# Mutating a nanobody against an XdhC family protein

Target, an XdhC family protein from Roseitalea porphyridii: MFTMTDASDHPLDFAERAMRQGREVAIASLIACPPAVALRVGQQMAVDEDDAIAGSLGNERIEAAIVARARAVIESGAPEIIDLDGSGAPGSPEDATMRVYIERVG

Starting nanobody, numbered sequentially along the chain: QVQLVESGGGLVQPRGSLRLSCAASGFTISNYFMSWYRQAPGKEREMVSTIFVKIDYTNYSDSVKGRFTISRDNAKNTVYLHMNSLKPEDTAVYYCNAGDGYNDPWGQGTQVTVSS

A model of the two together, with the target as the first chain:
Amino acid sequence: MFTMTDASDHPLDFAERAMRQGREVAIASLIACPPAVALRVGQQMAVDEDDAIAGSLGNERIEAAIVARARAVIESGAPEIIDLDGSGAPGSPEDATMRVYIERVG
Amino acid sequence: QVQLVESGGGLVQPRGSLRLSCAASGFTISNYFMSWYRQAPGKEREMVSTIFVKIDYTNYSDSVKGRFTISRDNAKNTVYLHMNSLKPEDTAVYYCNAGDGYNDPWGQGTQVTVSS
Repeated sequence: MFTMTDASDHPLDFAERAMRQGREVAIASLIACPPAVALRVGQQMAVDEDDAIAGSLGNERIEAAIVARARAVIESGAPEIIDLDGSGAPGSPEDATMRVYIERVG
Repeated sequence: QVQLVESGGGLVQPRGSLRLSCAASGFTISNYFMSWYRQAPGKEREMVSTIFVKIDYTNYSDSVKGRFTISRDNAKNTVYLHMNSLKPEDTAVYYCNAGDGYNDPWGQGTQVTVSS
């Protein structure tokens, strides 16, 4: 189960609101991750055309990489699958690859 | 109104096989992450396998890789877990889950018992 705090929107609510305002938005979905317990396959992050985000898929480095690719996906309209180094955790650098699917919605 | 119903569990001998089914109603599985989890007594629920149905992308935990296969039948709105080479360590209640961003519905579970 994935629940957002009052300080942030759920990614799909954020995306729906952006679309109602005529804004372009992408959803990044975690489709594979290391055995680490902090993330769940299916977890999501939304990114709009001005790099505003809702949700999270990791630390600032991971978020920045996703924002950069989301911008490209918004521009091209073509979904992408990317691999990211999720090695924020000690002791597992080579097995820390995350796989993220990014698509424009709207 | 959204519902997931697991079935197909039972008692099986080691190295046996079972097929679990997860029938979905109230939504169409085609855009969802559909998952199998399991929980043994006294342990936390753990991921077994996932499928992102939209792109047919599958994952398996290391403990089941090569022995279990997740699949789906969109016409029947159903996801399957094909379990082969079963071990006593696979004994657990198996749960189906669907990721919808707000409500991540779970089934009630189906018991798999592998005799030792």

Every structure and binding outcome here was a computed prediction, with no affinity measurement behind it.

## Design 1: K54R/Y57I

Predicted affinity after K54R/Y57I turned out far lower than for the starting nanobody. In the binder's CDR2, K54 had formed a salt bridge with target E103, while Y57 had lain against target I31, A32 and R99 and hydrogen-bonded to that arginine. The mutant could not be placed reliably on the target. Arginine kept the charge and isoleucine gave up both ring and hydroxyl, but their effects could not be separated.

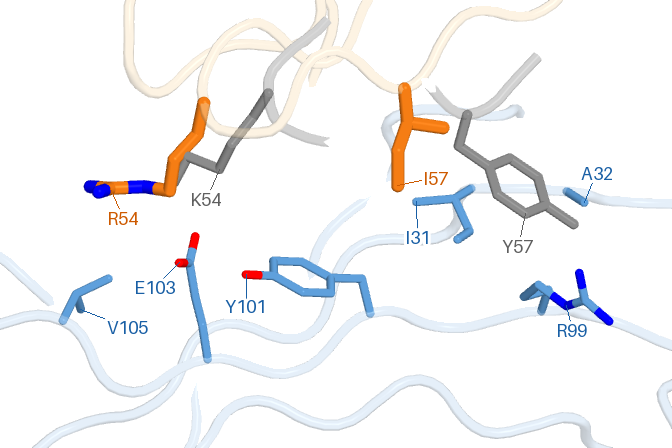
K54R/Y57I near target I31, A32, R99 and E103, with old side chains gray, new ones orange and target residues blue. Throughout, dashed lines are the polar contacts of just the one model drawn; some don't hold up in repeat predictions, and the text doesn't count them.

## Design 2: F33W/I55V

Given F33W/I55V, the nanobody was expected to bind much worse. F33 in CDR1 had covered target S29, I31, V41 and G42, and I55 in CDR2 had touched target Y101. No trustworthy complex emerged. Tryptophan may have crowded the first patch, or valine may have fallen short of the second.

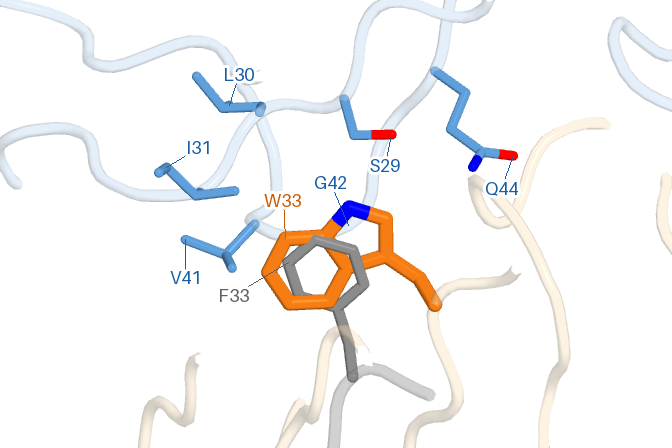
F33W beside target S29, I31, V41 and G42.

## Design 3: F52L

Swapping in F52L left a far weaker predicted binder. F52 in CDR2 had rested against target Y101, and with leucine the binding arrangement became uncertain. Leucine is still hydrophobic, which suggested that the reach or flat face of an aromatic ring mattered here.

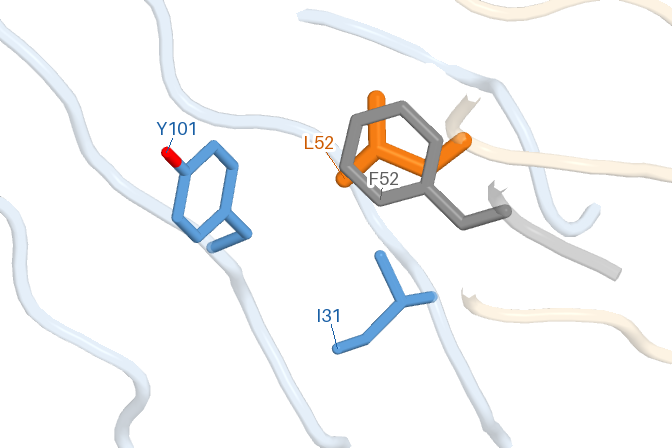
F52L beside target I31 and Y101.

## Design 4: I55V

Computed affinity with I55V alone came out far lower. The binder's I55 had leaned on target Y101, and the valine version yielded no dependable structure. Valine is just one carbon smaller, so that contact may have needed isoleucine's full length. This mutation was enough for a large loss by itself, which left the effect of F33W unknown.

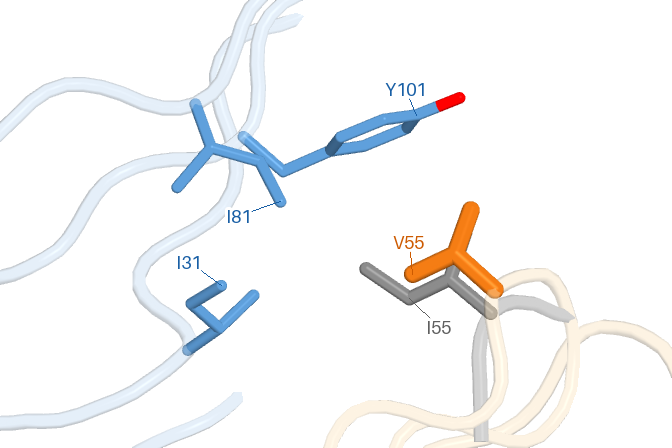
I55V near target I31, I81 and Y101.

## Design 5: Y102R

With Y102R, the nanobody was predicted to bind better. The CDR3 tyrosine had simply touched target H10. Arginine made a backbone hydrogen bond to H10, settled against target D13 in a helix, and formed a salt bridge with it. The likely benefit was a long, positive side chain reaching an acid that tyrosine had left unused. This design replaced the starting nanobody as the current lead.

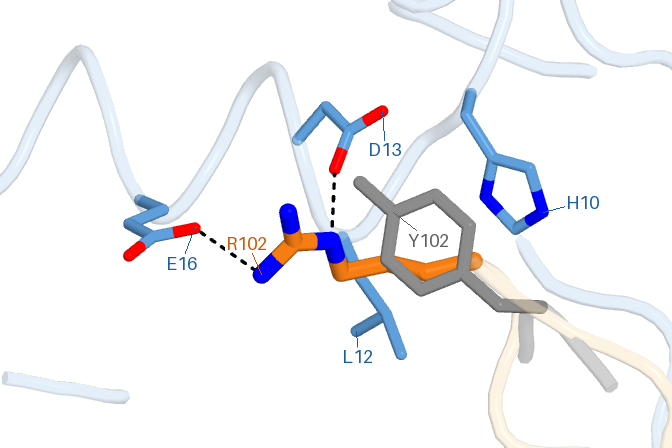
Y102R with target H10, L12, D13 and E16.

## Design 6: F33Y/D104Y

Adding F33Y/D104Y made the modelled binder much weaker than the current lead. Binder F33 had occupied the largely nonpolar patch around target I31 and V41, whereas D104 in CDR3 had held no lasting contact. The new complex was too uncertain to interpret. Burying a hydroxyl at 33 could have been costly, but so could trading an acid for a bulky ring at 104.

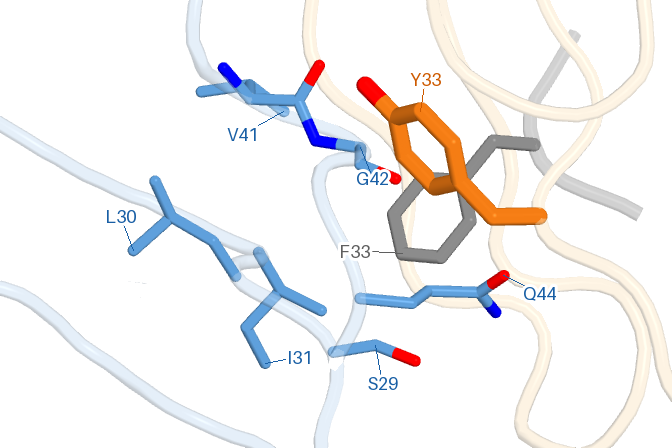
F33Y among target S29, I31, V41 and G42.

## Design 7: F52Y

Predicted affinity following F52Y was essentially unchanged. Tyrosine met target Y101 as phenylalanine had. Together with F52L, this suggested that the site valued an aromatic ring and had room for a hydroxyl without profiting from it. The current lead kept F52.

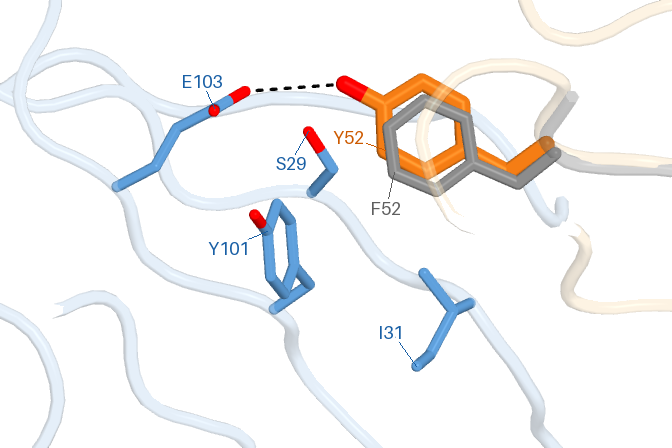
F52Y near target S29, I31, Y101 and E103.

## Design 8: T50L

Once given T50L, the nanobody was expected to bind far worse. T50 in CDR2 had sat against target V41, and the leucine variant found no convincing placement. More hydrophobic bulk next to a valine might sound helpful, but there may have been space only for a small side chain.

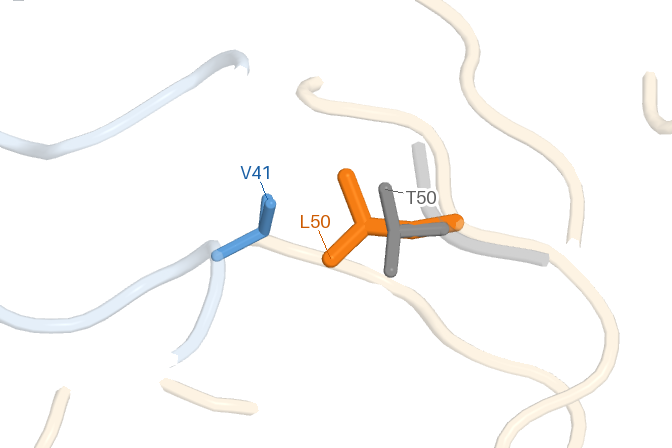
T50L next to target V41.

## Design 9: S35E/G99Y

Swapping in S35E/G99Y produced a far stronger predicted binder. Neither S35 in CDR1 nor G99 in CDR3 had engaged the target consistently. Now E35 formed a salt bridge with target R40, and the binder's Y99 lay against target R40 and G42. Binder N97 also gained a hydrogen bond to R40 and binder D104 a salt bridge, although R102 lost its close packing with target D13.

Arginine offers both a charge for a carboxylate and a broad surface for a ring, so surrounding R40 plausibly drove the gain. Neither mutation could be credited alone, and both went into the current lead.

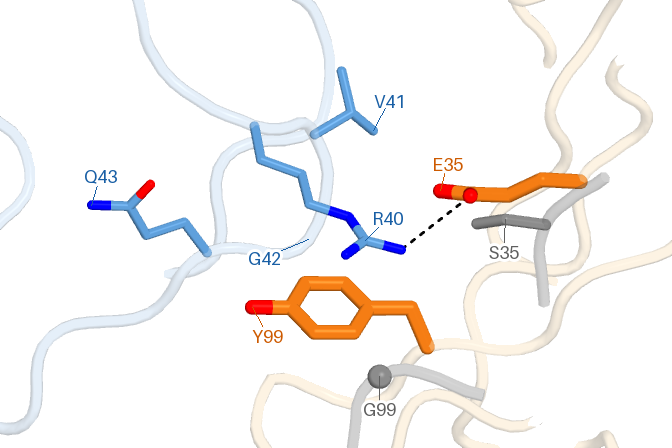
S35E/G99Y around target R40, V41, G42 and Q43.

## Design 10: Y57I

Modelled affinity after Y57I alone turned out lower. Isoleucine still reached target I31 but lost the tyrosine's contacts with target A32 and R99, including the hydrogen bond. Farther away, binder R102 stopped resting on target H10. The ring and hydroxyl apparently spanned a stretch that a shorter aliphatic side chain could not.

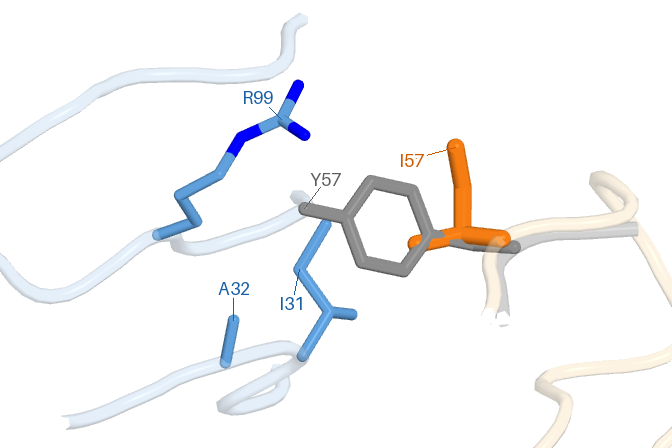
Y57I facing target I31, A32 and R99.

## Design 11: N97Q

With N97Q, the nanobody was computed to bind better. This CDR3 residue hydrogen-bonded to target R40 both before and after, so the contact changes lay elsewhere. Framework Y37 gained a hydrogen bond to target R40, binder D100 met target L12, and binder R102 formed a salt bridge with target E16. Binder D104 lost its bridge to R40.

Glutamine's extra methylene may have let the amide keep its partner while the loop settled closer to the target helix. Q97 joined E35, Y99 and R102 in the current lead.

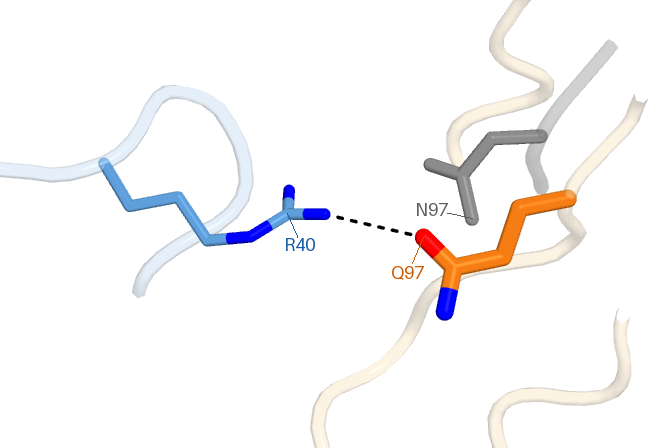
N97Q beside target R40.

## Design 12: G101L

Putting in G101L left a much weaker predicted binder. The CDR3 glycine had made a backbone hydrogen bond to target H10, while leucine had no persistent partner. Binder D100 and R102 both came away from target L12, and a new contact between binder Y99 and target Q43 did not compensate. Glycine permits tight approaches and unusual backbone angles, either of which this loop may have needed.

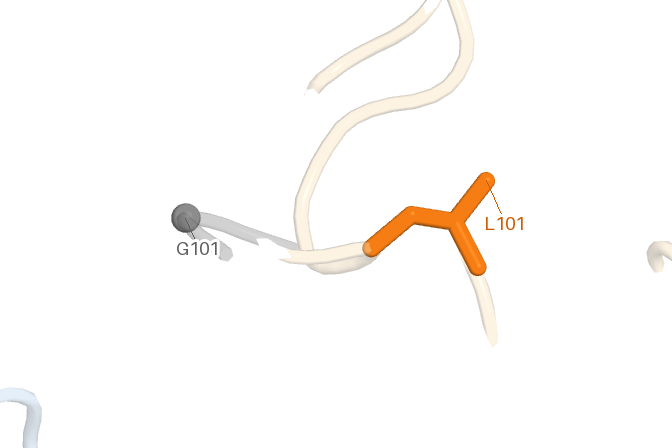
G101L, with the old binder overlaid on the new pose and no target residue near enough to draw.

## Design 13: F33D/F52W

Predicted affinity following F33D/F52W fell steeply. In the current lead, F33 had covered target S29, I31, V41 and G42, and F52 had touched target I31 and Y101. The mutant had no credible binding mode. Aspartate would put a charge on a mostly nonpolar surface, and tryptophan might have been too large at 52, so either could have been responsible.

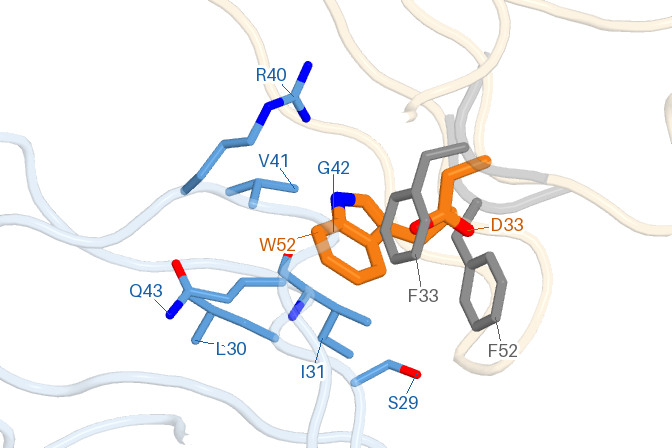
F33D/F52W overlaid on the earlier design's pose, near target S29, I31, V41 and G42.

## Design 14: E35S/Y99G

Given E35S/Y99G, which restored the starting residues at both positions, the nanobody was expected to bind far worse. The salt bridge to target R40 and the ring's contacts with target R40 and G42 disappeared, as did the hydrogen bond from binder Y37. Even with Q97 present, the arrangement around R40 seemed to depend on this pair.

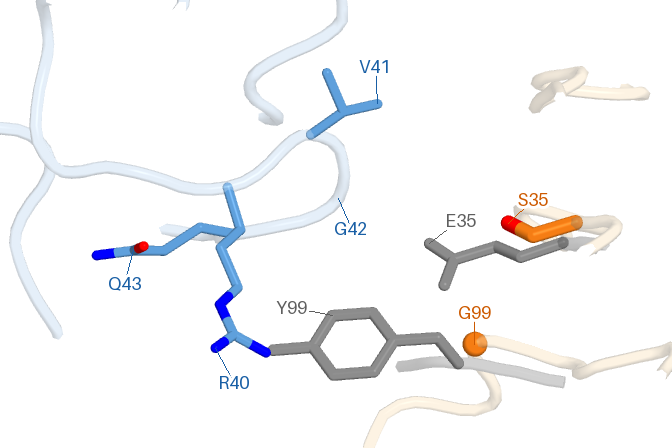
E35S/Y99G near target R40, V41, G42 and Q43.

## Design 15: E35L

Swapping in E35L gave a weaker modelled binder. Glutamate had paired with the charge of target R40, whereas leucine only grazed that residue. Because binder Y99 stayed in place, this suggested that the carboxylate contributed in its own right and that nonpolar bulk of similar size was no substitute.

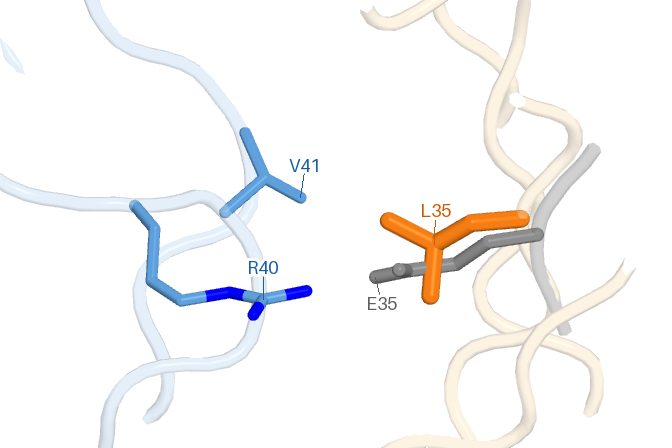
E35L beside target R40 and V41.

## Design 16: R102F

Computed affinity after R102F came out far lower. Arginine had lain along target H10 and L12 and formed salt bridges with target D13 and E16. Phenylalanine kept only the H10 contact. Binder D100 also left target L12, and binder G101 and Y37 lost their hydrogen bonds, although D104 regained its bridge to target R40. Like the original tyrosine, this neutral ring could not pair with the helix's acids, which probably helped anchor CDR3.

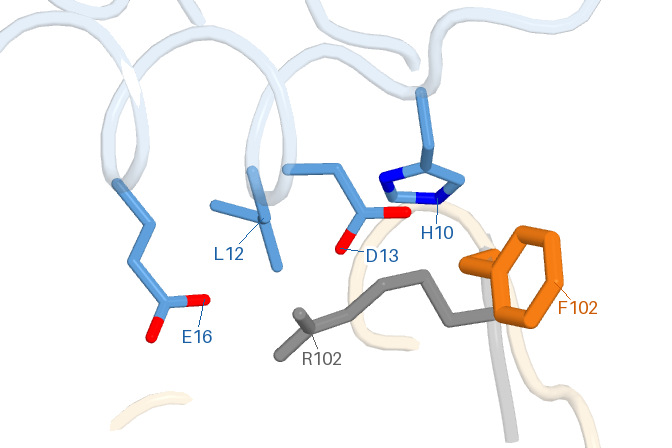
R102F with target H10, L12, D13 and E16.

## Design 17: N59W

With N59W, the nanobody was predicted to bind worse. N59 in CDR2 had hydrogen-bonded to the backbone of target I31, and tryptophan made no stable contact in its place. A small amide presumably suited that strand's backbone better than a large, rigid ring did.

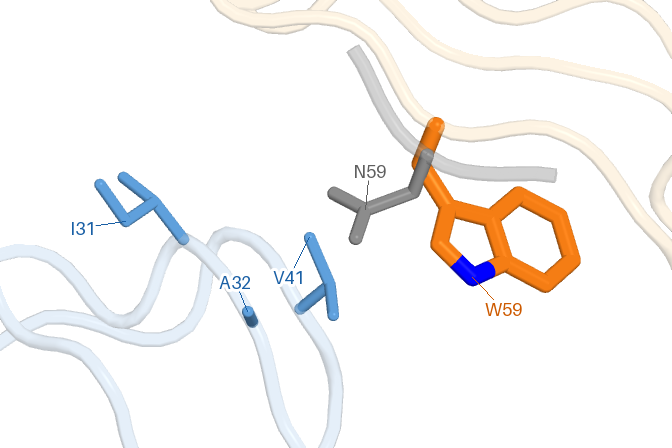
N59W near target I31, A32 and V41.

## Design 18: G101K

Introducing G101K made for a far weaker predicted binder. Lysine retained the backbone hydrogen bond to target H10, so the contacts did not explain the loss. Since leucine had also fared badly, the simplest inference was that this binder position poorly tolerated a large side chain, charged or not.

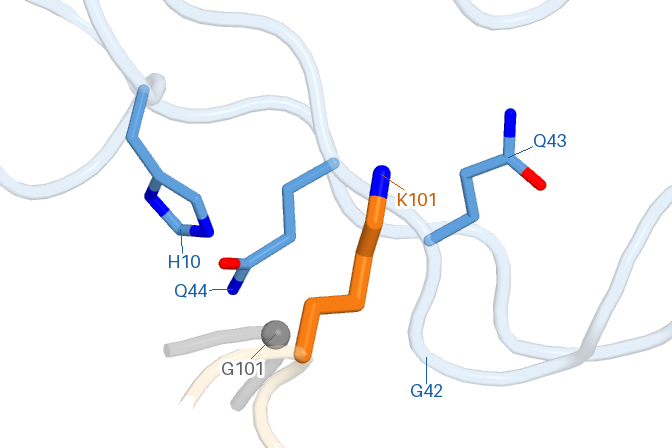
G101K near target H10, G42, Q43 and Q44.

## Design 19: K54S/Y99D

Predicted affinity following K54S/Y99D turned out much lower. Binder K54 had lain against target E103 in a salt bridge, and binder Y99 had covered target R40 and G42. No reliable model of the mutant complex was obtained. Serine removed the positive charge, and aspartate removed the ring while adding another acid near binder E35. Either change could have done the damage.

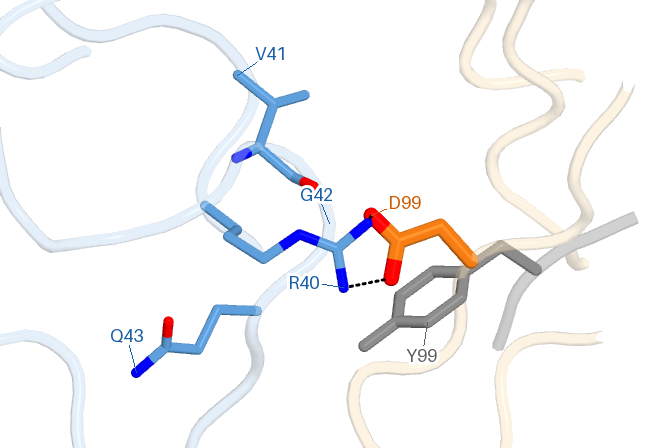
Y99D beside target R40, V41, G42 and Q43.

## The final design and what the target favored

The best overall was design 11, which carried S35E/N97Q/G99Y/Y102R and was predicted to bind far better than the starting nanobody, with a confidently modelled interface.

Final sequence: QVQLVESGGGLVQPRGSLRLSCAASGFTISNYFMEWYRQAPGKEREMVSTIFVKIDYTNYSDSVKGRFTISRDNAKNTVYLHMNSLKPEDTAVYYCQAYDGRNDPWGQGTQVTVSS

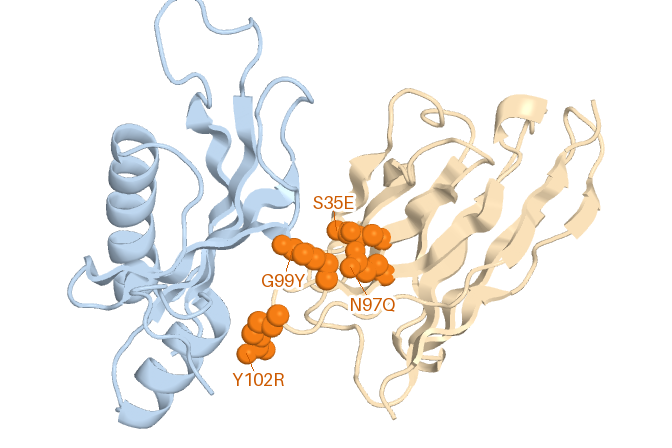
The whole final complex, with the target pale blue, the binder pale orange and the S35E/N97Q/G99Y/Y102R side chains as orange spheres.

The predictions favored a binder that surrounded target R40, using an acid at 35, a tyrosine ring at 99, and hydrogen bonds from Y37 and from glutamine rather than asparagine at 97. They also favored arginine at binder position 102 to meet target D13 and E16, with glycine at 101 approaching target H10 and D100 lying against target L12.

Along the target's strands, they favored keeping the starting residues. Binder F33 covered the patch around target I31 and V41, while I55 and either phenylalanine or tyrosine at 52 met target Y101. Binder Y57 reached target R99, and N59 bonded to the backbone of target I31. Binder K54 paired with target E103, although neither K54 nor F33 was ever mutated alone, so their requirements remained less certain.

The changes to avoid, by these predictions, were extra bulk at binder positions 50, 59 and 101, a shorter side chain at 55, an aliphatic replacement for the ring at 52 or 57, and loss of the charge at 35 or 102.